The target is a DUF465 domain-containing protein from Pseudomonadota.

Target sequence: MSHTPFELSEEFPEYAPLIQKMNKGDAHFQRLTEAYHTLNRYVHRAESDIEPTSHQYLEEMKVRRSHLKDEILQMLKTGSEKPESDTPSSENPSIHSDF

Starting nanobody, numbered sequentially along the chain: QVQLVESGGGLVQPGGSLRLSCVASGFSRAIRSFSATGWFRQAPGKEREGLSRIGGGSSGSTSYSDSVKGRFTISRDNAKNTVYLQMNSLKPEDTAVYYCARSLLRIGDLVKWDYWGQGTQVTVSS

Predicted structure:
């Protein structure tokens, strides 16, 4: 079985547990990761000459893949910065907001 | 929170016109730039029917089903995050609930419509 490059677990190893959690709990995140994987497989097959694809279209798909990756990363950054509180203290701002 | 909201439906006489709007929220600008939007309808007792779609990007490619080609026009206003369906020369058989939908990605004919609006009723009657 050939290895597909640019898998999300390879791109964001530090987020691997959070990726699994968010795929189960956030439908939008799941749809983003599914779209990323679909596009990544397409690009890999096109670069391996399995799919007939023009150079211009392939480059466009790579740009879209980059945008999906950036969107996923932004959600991961936001998710890692919102820790659960065991108390309902809304005035506990020591939880760090900004990346 | 991702959300699509249709508006602009109503009662109109045969031969009349309506413009439907689909306002999207919860998508980043980058995702909006390449996601596709489509219009669908479902009449009582019939299966949901695809009518038109518009791709992302500045040029936005369009396609239409044969049932509405020449009468309906899809367009968008990126500044308002809105996609429109201009419906002209309406007929009683156009009576249906109209839905907008959005796909995160289209590769050739590979389209999955992941997000749907609630629908807006269009009734064409004398």
């Amino acid at each position: 079985m050939s290895h597909t490059p640019f898998e999300l677990s390879e791109e964001f190893p530090e987020y691997a547990p959070l990726i699994q959690k968010m795929n189960k709990g956030d439908a939008h995140f799941q749809r983003l990761t599914e779209a990323y994987h679909t596009l990544n497989r397409y690009v890999h097959r096109a670069e391996s000459d399995i799919e007939p694809t023009s150079h211009q279209y392939l480059e466009e798909m790579k740009v879209r893949r980059s945008h999906l990756k950036d969107e996923i990363l932004q959600m991961l950054k936001t998710g890692s910065e919102k820790p659960e509180s065991d108390t309902p203290s809304s005035e506990n701002p020591s939880i760090h907001s900004d990346f | 929170q991702v959300q699509l909201v249709e508006s602009g439906g109503g009662l109109v006489q045969p031969g009349g016109s309506l413009r439907l709007s689909c306002v999207a929220s919860g998508f980043s600008r980058a995702i909006r730039s390449f996601s596709a939007t489509g219009w669908f309808r479902q009449a009582p007792g019939k299966e949901r029917e695809g009518l038109s779609r518009i791709g992302g990007g500045s040029s936005g490619s369009t396609s239409y089903s044969d049932s509405v080609k020449g009468r309906f026009t899809i367009s968008r206003d990126n500044a308002k995050n809105t996609v429109y369906l201009q419906m002209n020369s309406l007929k009683p058989e156009d009576t249906a609930v109209y839905y907008c939908a959005r796909s995160l990605l289209r590769i050739g004919d590979l389209v999955k419509w992941d997000y749907w609006g609630q629908g807006t009723q269009v009734t064409v009657s004398s």

All structures and binding effects described here, however plausible, are computed rather than measured.

Q: How does the starting nanobody respond to Ser28Asn + Phe34Glu + Tyr115Gln?

A: Predicted binding is greatly reduced, so the starting design remains the incumbent, the best so far and the parent of the next mutant. In its CDR1 loop, Ser28 hydrogen-bonds to target Glu71, and Phe34 rests against target Arg64, His67 and Leu68. In CDR3, Tyr115 hydrogen-bonds to target His28 and lies against target Arg31. The mutant cannot be placed reliably. A charge beside the target's leucine may be costly, but any of the substitutions could be responsible.

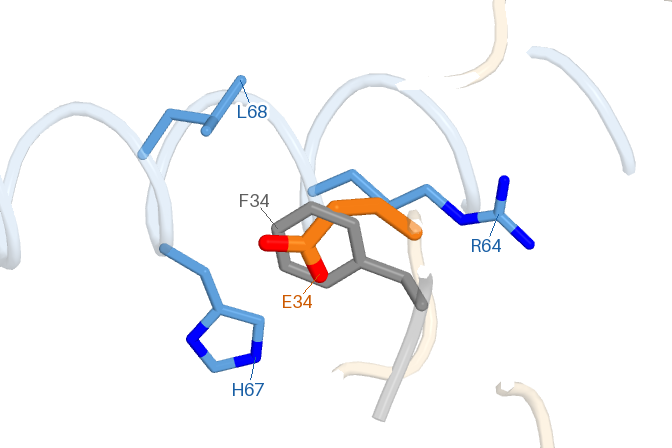
Phe34Glu is overlaid on the earlier pose, with the old side chain gray, the new one orange and target Arg64, His67 and Leu68 blue. These views use one predicted model apiece and draw its polar contacts as dashes; the text goes by what most predictions agree on, which may be fewer bonds.

Q: What does Leu104Trp + Leu110Thr do?

A: The modelled interaction gets much weaker, and no dependable arrangement emerges. Binder Leu104 normally nestles against Arg31, Leu32 and Ala35 on a target helix, while binder Leu110 has no lasting contact. The likelier problem is that tryptophan's double ring is too bulky for the space at 104.

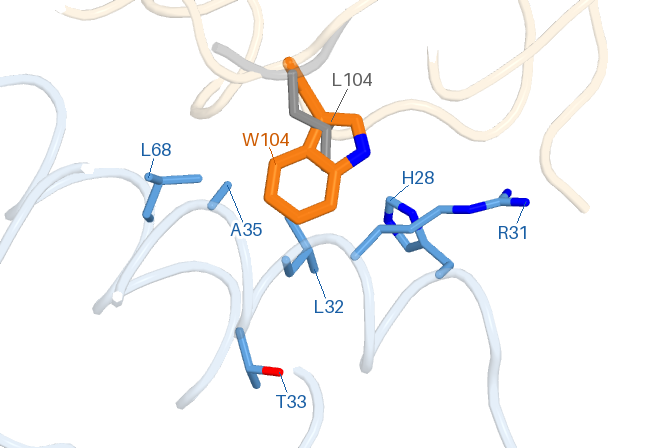
Leu104Trp is overlaid on the earlier pose near target Arg31, Leu32 and Ala35.

Q: How does Ser28Leu + Leu105Tyr + Asp114Asn + Tyr115Lys fare?

A: It comes out far behind in the prediction, with its placement uncertain. In the incumbent, Leu105 covers target Ala35, Thr38 and Leu39, and Asp114 and Tyr115 both touch target Arg31. Removing an acid and adding a lysine near that arginine could cause repulsion. Leucine at 28 also lacks a hydroxyl to offer target Glu71.

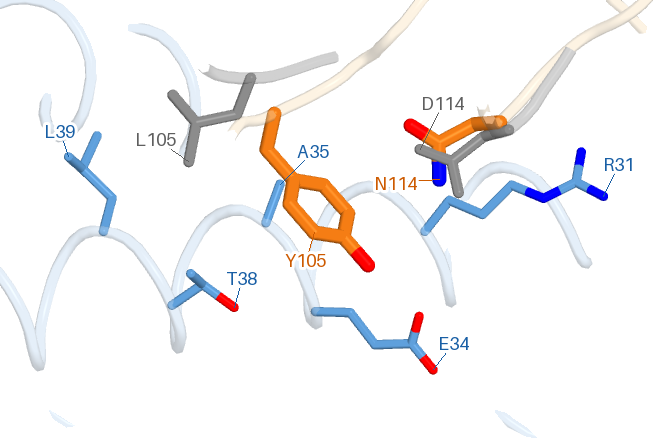
Leu105Tyr + Asp114Asn is overlaid on the earlier pose near target Arg31, Ala35, Thr38 and Leu39.

Q: What follows from Gly26Thr + Ser28His + Phe34Asp + Asp114Gln?

A: The modelled interface deteriorates sharply, leaving no trustworthy contacts to inspect. Binder Gly26 has no regular partner to lose, whereas the other positions touch the target. Aspartate at 34 is short and charged, and probably cannot replace a phenyl ring against target His67 and Leu68, even with the target's positive Arg64 nearby.

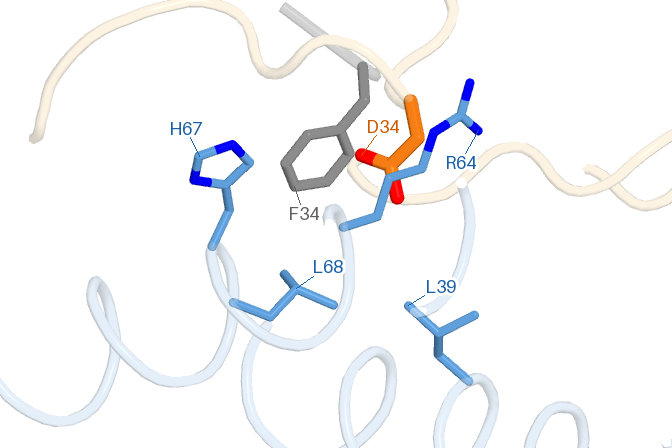
Phe34Asp is overlaid on the earlier pose beside target Arg64, His67 and Leu68.

Q: And Ala30Leu + Phe34Gln + Tyr115His?

A: This combination is predicted to diminish binding greatly, and its position on the target is unresolved. The binder's small Ala30 sits against target His67, where leucine might crowd the fit. Glutamine makes position 34 polar, and histidine at 115 may not reach target His28 as tyrosine does.

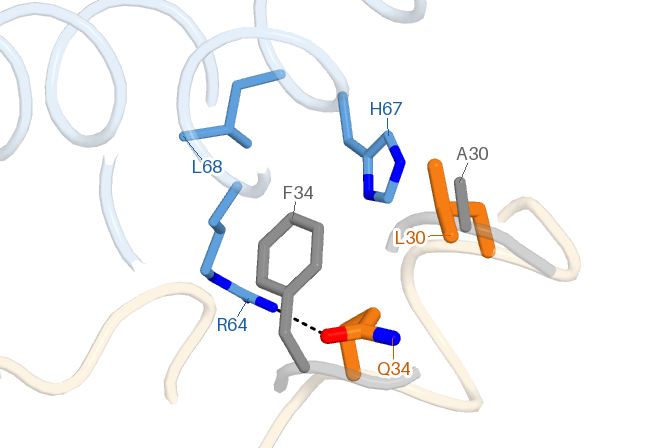
Ala30Leu + Phe34Gln appears with target Arg64, His67 and Leu68.

Q: Where does Arg106Asn + Ile107Leu + Lys112Ser + Tyr115Arg land?

A: Far behind the incumbent in the prediction, without a settled binding mode. Before the change, binder Ile107 fits against target Leu39 and Tyr42, binder Lys112 forms a salt bridge with target Glu34, and binder Arg106 only grazes target Tyr57 and Arg64. Reshaping 107 or putting a positive charge at 115, beside target Arg31, could each hurt.

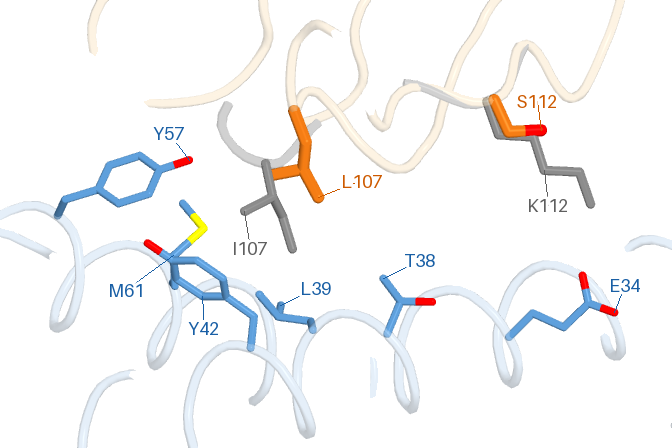
Ile107Leu + Lys112Ser is overlaid on the earlier pose near target Glu34, Leu39 and Tyr42.

Q: What is the effect of Arg29Pro + Leu105Trp + Leu110Ser?

A: Predicted binding is improved, and this mutant becomes the incumbent. Binder Trp105 lies on target Ala35 and Thr38, though here it lacks leucine's contact with target Leu39. Those two small side chains may leave room for a broad ring. Positions 29 and 110 have no consistent target contact before or after, but could influence loop shape. Elsewhere, binder Phe27 now meets target His28, and binder Lys112 settles against target Glu34.

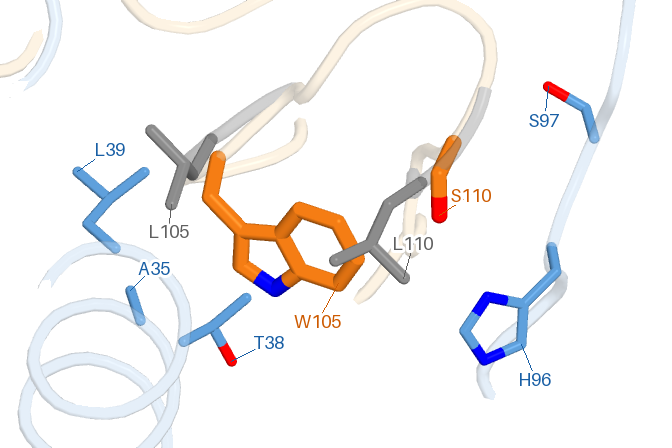
Leu105Trp + Leu110Ser is shown with target Ala35, Thr38 and Leu39, the old binder overlaid on the new pose.

Q: What happens with Ser28Arg + Ile107Leu?

A: The modelled interaction becomes far weaker, and the nanobody's placement is unreliable. Arginine might seem a natural partner for target Glu71, but it is much longer than the serine that bonds there. Leucine branches farther from the backbone than isoleucine, which may spoil the fit on target Leu39 and Tyr42. The two effects cannot be separated.

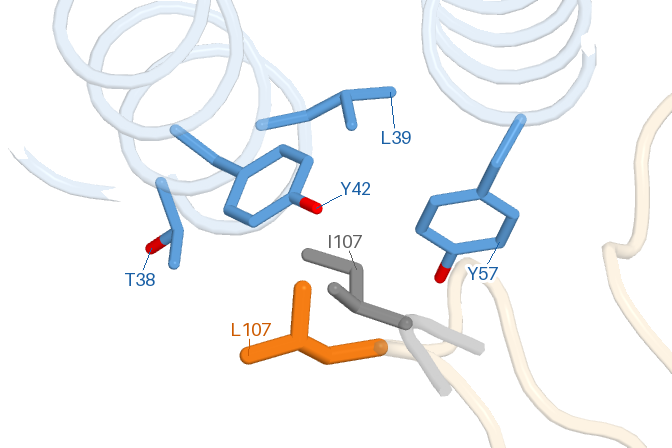
Ile107Leu appears with target Thr38, Leu39, Tyr42 and Tyr57.

Q: How does Arg53Pro + Ser110Asp + Asp114Pro + Tyr115Phe compare?

A: Predicted binding falls steeply, with no convincing complex. The incumbent's Asp114 sits near the like charge of target Glu34, but also has a backbone hydrogen bond with target Arg31. Proline there, or at the noncontacting position 53, could distort the backbone. Phenylalanine at 115 lacks tyrosine's hydroxyl, the probable link to target His28.

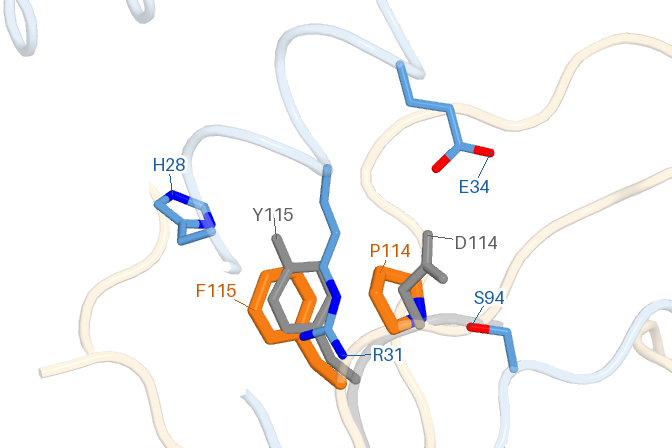
Asp114Pro + Tyr115Phe is overlaid on the earlier pose near target His28, Arg31 and Glu34.

Q: What about Phe27Trp + Arg106Gln?

A: The pair is predicted to boost binding, and both substitutions carry forward. Binder Arg106 holds a positive charge close to target Arg64, whereas neutral glutamine just brushes target Tyr57, Met61 and Arg64. Relief of repulsion is a plausible explanation. Binder Trp27 gives up phenylalanine's contact with target His28, and binder Tyr115 now leans on that histidine.

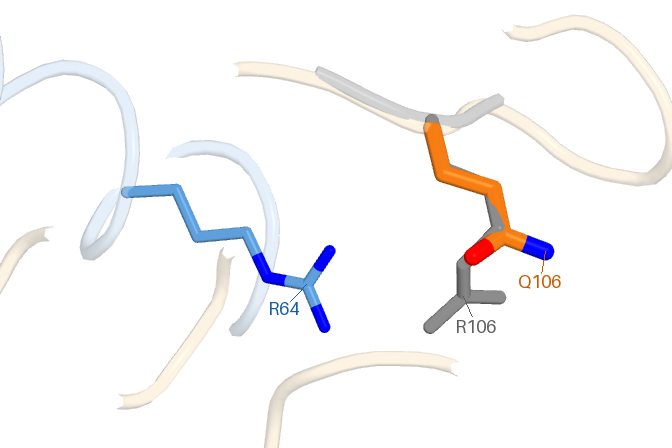
Arg106Gln is shown beside target Arg64.

Q: What comes of Trp27Phe + Phe34Met + Asp109Asn + Lys112Ser?

A: It comes out ahead in the prediction and takes over as incumbent. Binder Met34 keeps phenylalanine's partners, target Arg64, His67 and Leu68, and its flexible nonpolar chain may fit them more comfortably. Positions 27 and 109 have no persistent contact either way. The salt bridge from 112 to target Glu34 disappears, binder Leu104 leaves target Ala35, and binder Asp114 loses its hold on target Arg31. The contacts alone therefore do not explain the gain.

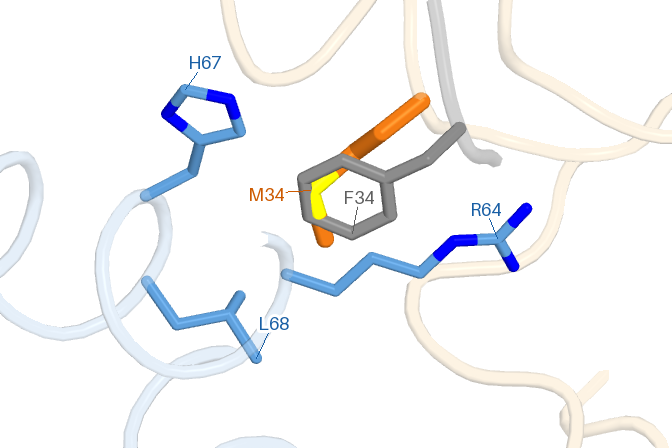
Phe34Met appears with target Arg64, His67 and Leu68.

Q: How does Ile31Arg + Trp105His + Gln106Tyr + Tyr115Gln turn out?

A: The modelled interface deteriorates badly, and no clear pose remains. The incumbent's Ile31 sits among target His67, Leu68 and Glu71, while its Trp105 spans target Ala35, Thr38 and Leu39. Arginine brings length and charge to the first patch, and histidine offers less surface to the second. Losing the ring at 115 may add to the cost.

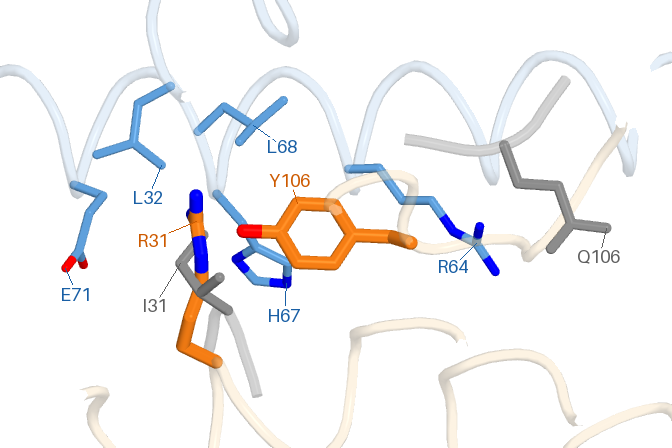
Ile31Arg + Gln106Tyr is overlaid on the earlier pose near target Arg64, His67, Leu68 and Glu71.

Q: What does Ile31Ser + Leu104Gln + Ile107Phe change?

A: Predicted binding is much reduced, and the new contacts cannot be established. Two nonpolar binder residues become polar, 31 beside target Leu68 and 104 beside target Leu32, which probably leaves those leucines poorly covered. Phenylalanine keeps 107 hydrophobic but may be too large beside target Leu39 and Tyr42.

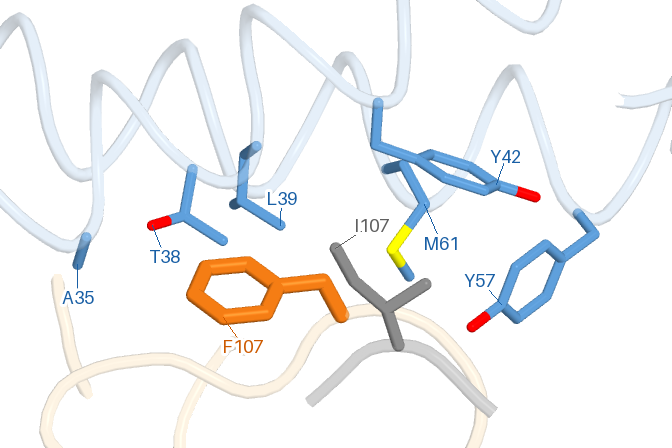
Ile107Phe is overlaid on the earlier pose near target Leu39, Tyr42 and Tyr57.

Q: Where does Ile31Phe + Met34Phe + Trp105Leu stand?

A: It finishes a long way behind in the prediction. Binder Phe31 retains target Leu68 but loses isoleucine's contacts with His67 and Glu71. Binder Phe34 slips off target Leu68, while Leu105 keeps tryptophan's partners. New backbone hydrogen bonds, from binder Phe34 to target Arg64 and binder Asp114 to target Arg31, do not compensate. Shape seems to matter as well as hydrophobicity.

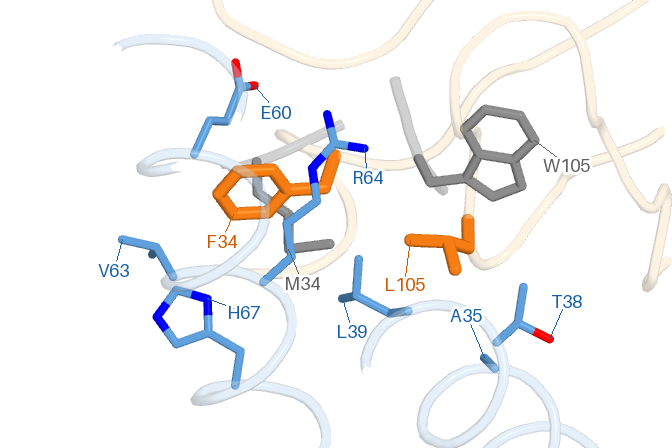
Met34Phe + Trp105Leu appears with target Ala35, Thr38, Leu39, Arg64 and His67.

Q: And Met34Phe + Trp105Leu + Ile107Leu?

A: The modelled interaction gets much weaker. Each substituted residue keeps its target partners, and binder Leu104 and Asp114 even regain contact with target Ala35 and Arg31, respectively. However, the backbone hydrogen bond between binder Gly108 and target Tyr57 is lost. Leucine at 107 may shift its neighbour, although the reversions at 34 and 105 could also account for the decline.

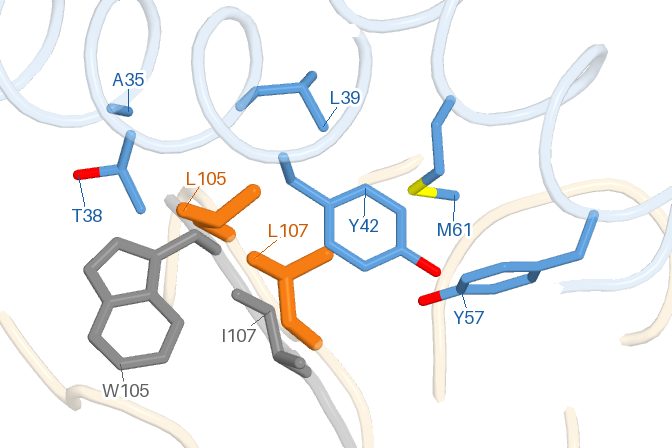
Trp105Leu + Ile107Leu is shown with target Thr38, Leu39, Tyr42 and Tyr57, the old binder overlaid on the new pose.

Q: What results from Ile31Val + Leu104Val?

A: These substitutions are predicted to diminish binding severely. Binder Val31 touches target Leu32 and Glu71 but no longer His67 or Leu68. Binder Val104 keeps target Arg31 and Leu32 and adds Ala35, while binder Trp105 loses target Leu39. The smaller side chains may let the loops settle into a less favorable position.

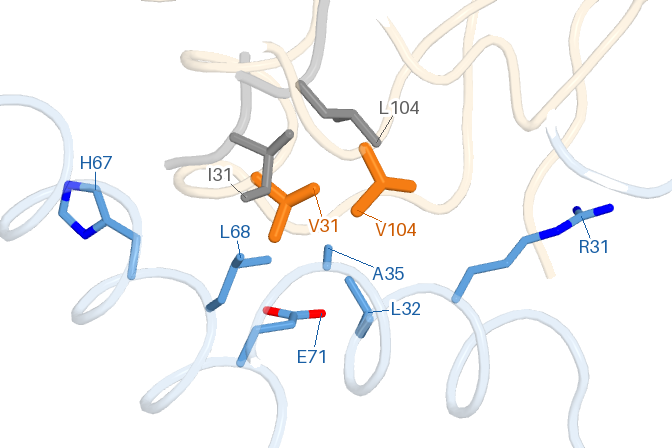
Ile31Val + Leu104Val appears with target Arg31, Leu32, Ala35, His67, Leu68 and Glu71.

Q: How does the incumbent respond to Ser28Asp + Ile31Leu + Asp114Asn?

A: Predicted binding drops heavily, and the mutant has no well-defined seat on the target. Aspartate at 28 would put a negative charge where serine bonds to the target's negative Glu71, and leucine alters the branching at 31. Binder Asp114 only skims target Arg31 in this incumbent, so its replacement seems a less likely cause.

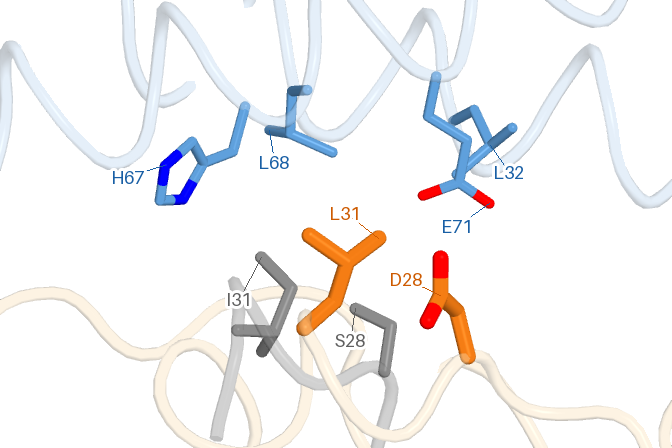
Ser28Asp + Ile31Leu is shown with target Leu32, His67, Leu68 and Glu71.

Q: What does Met34Gln + Gly56Glu bring?

A: The modelled interface deteriorates greatly. In the binder's CDR2, Glu56 lies against target Arg64 and forms a salt bridge with it, where glycine hardly reaches. Binder Gln34, however, keeps only target His67, losing methionine's contacts with Arg64 and Leu68. The added charge pair apparently cannot make up for the lost packing.

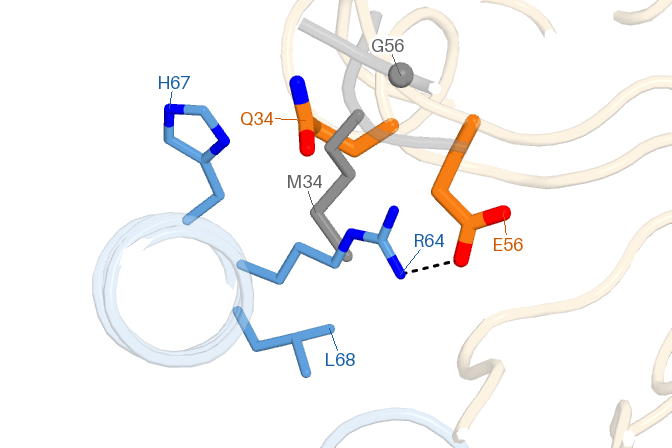
Met34Gln + Gly56Glu appears with target Arg64, His67 and Leu68.

The best design overall carries Arg29Pro + Phe34Met + Leu105Trp + Arg106Gln + Asp109Asn + Leu110Ser + Lys112Ser, with position 27 back at phenylalanine. It comes out far ahead of the start in the prediction, and its interface is modelled with confidence.

Final sequence: QVQLVESGGGLVQPGGSLRLSCVASGFSPAIRSMSATGWFRQAPGKEREGLSRIGGGSSGSTSYSDSVKGRFTISRDNAKNTVYLQMNSLKPEDTAVYYCARSLWQIGNSVSWDYWGQGTQVTVSS

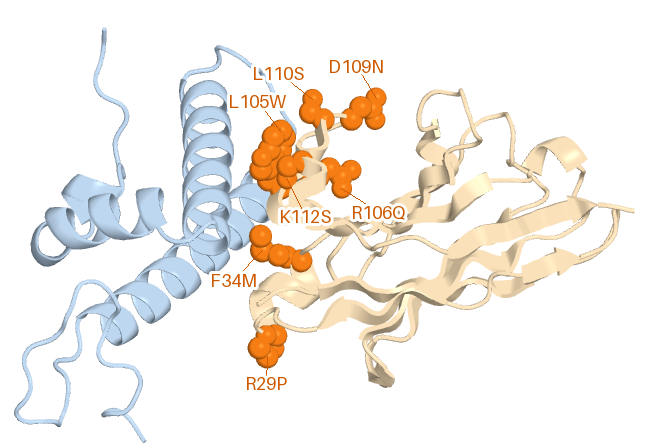
The whole final complex is shown with the target pale blue, the binder pale orange and side chains that differ from the start as orange spheres.

The predictions favor a binder that covers this target's helices with closely fitted nonpolar side chains from CDR1 and CDR3. Because every mutant combines substitutions, the preference at each position is an inference. In CDR1, they favor a small Ala30 against target His67, Ile31 against target His67, Leu68 and Glu71, and Met34 against target Arg64, His67 and Leu68. In CDR3, they favor Leu104 on target Arg31 and Leu32, a broad Trp105 across target Ala35, Thr38 and Leu39, and Ile107 on target Leu39 and Tyr42.

Hydrogen bonds complete the modelled interface, linking binder Ser28 to target Glu71, the backbone of binder Gly108 to target Tyr57, and binder Tyr115 to target His28. Glutamine appears preferable to arginine at binder position 106, near target Arg64, while the salt bridge to target Glu34 appears dispensable.

The predictions argue against acidic or polar side chains at binder position 34, against replacing Ser28 or Tyr115, and against changing the size, branching or polarity of binder positions 31, 104 and 107. At those three positions, even conservative exchanges among leucine, isoleucine and valine occur only in mutants with much weaker predicted binding.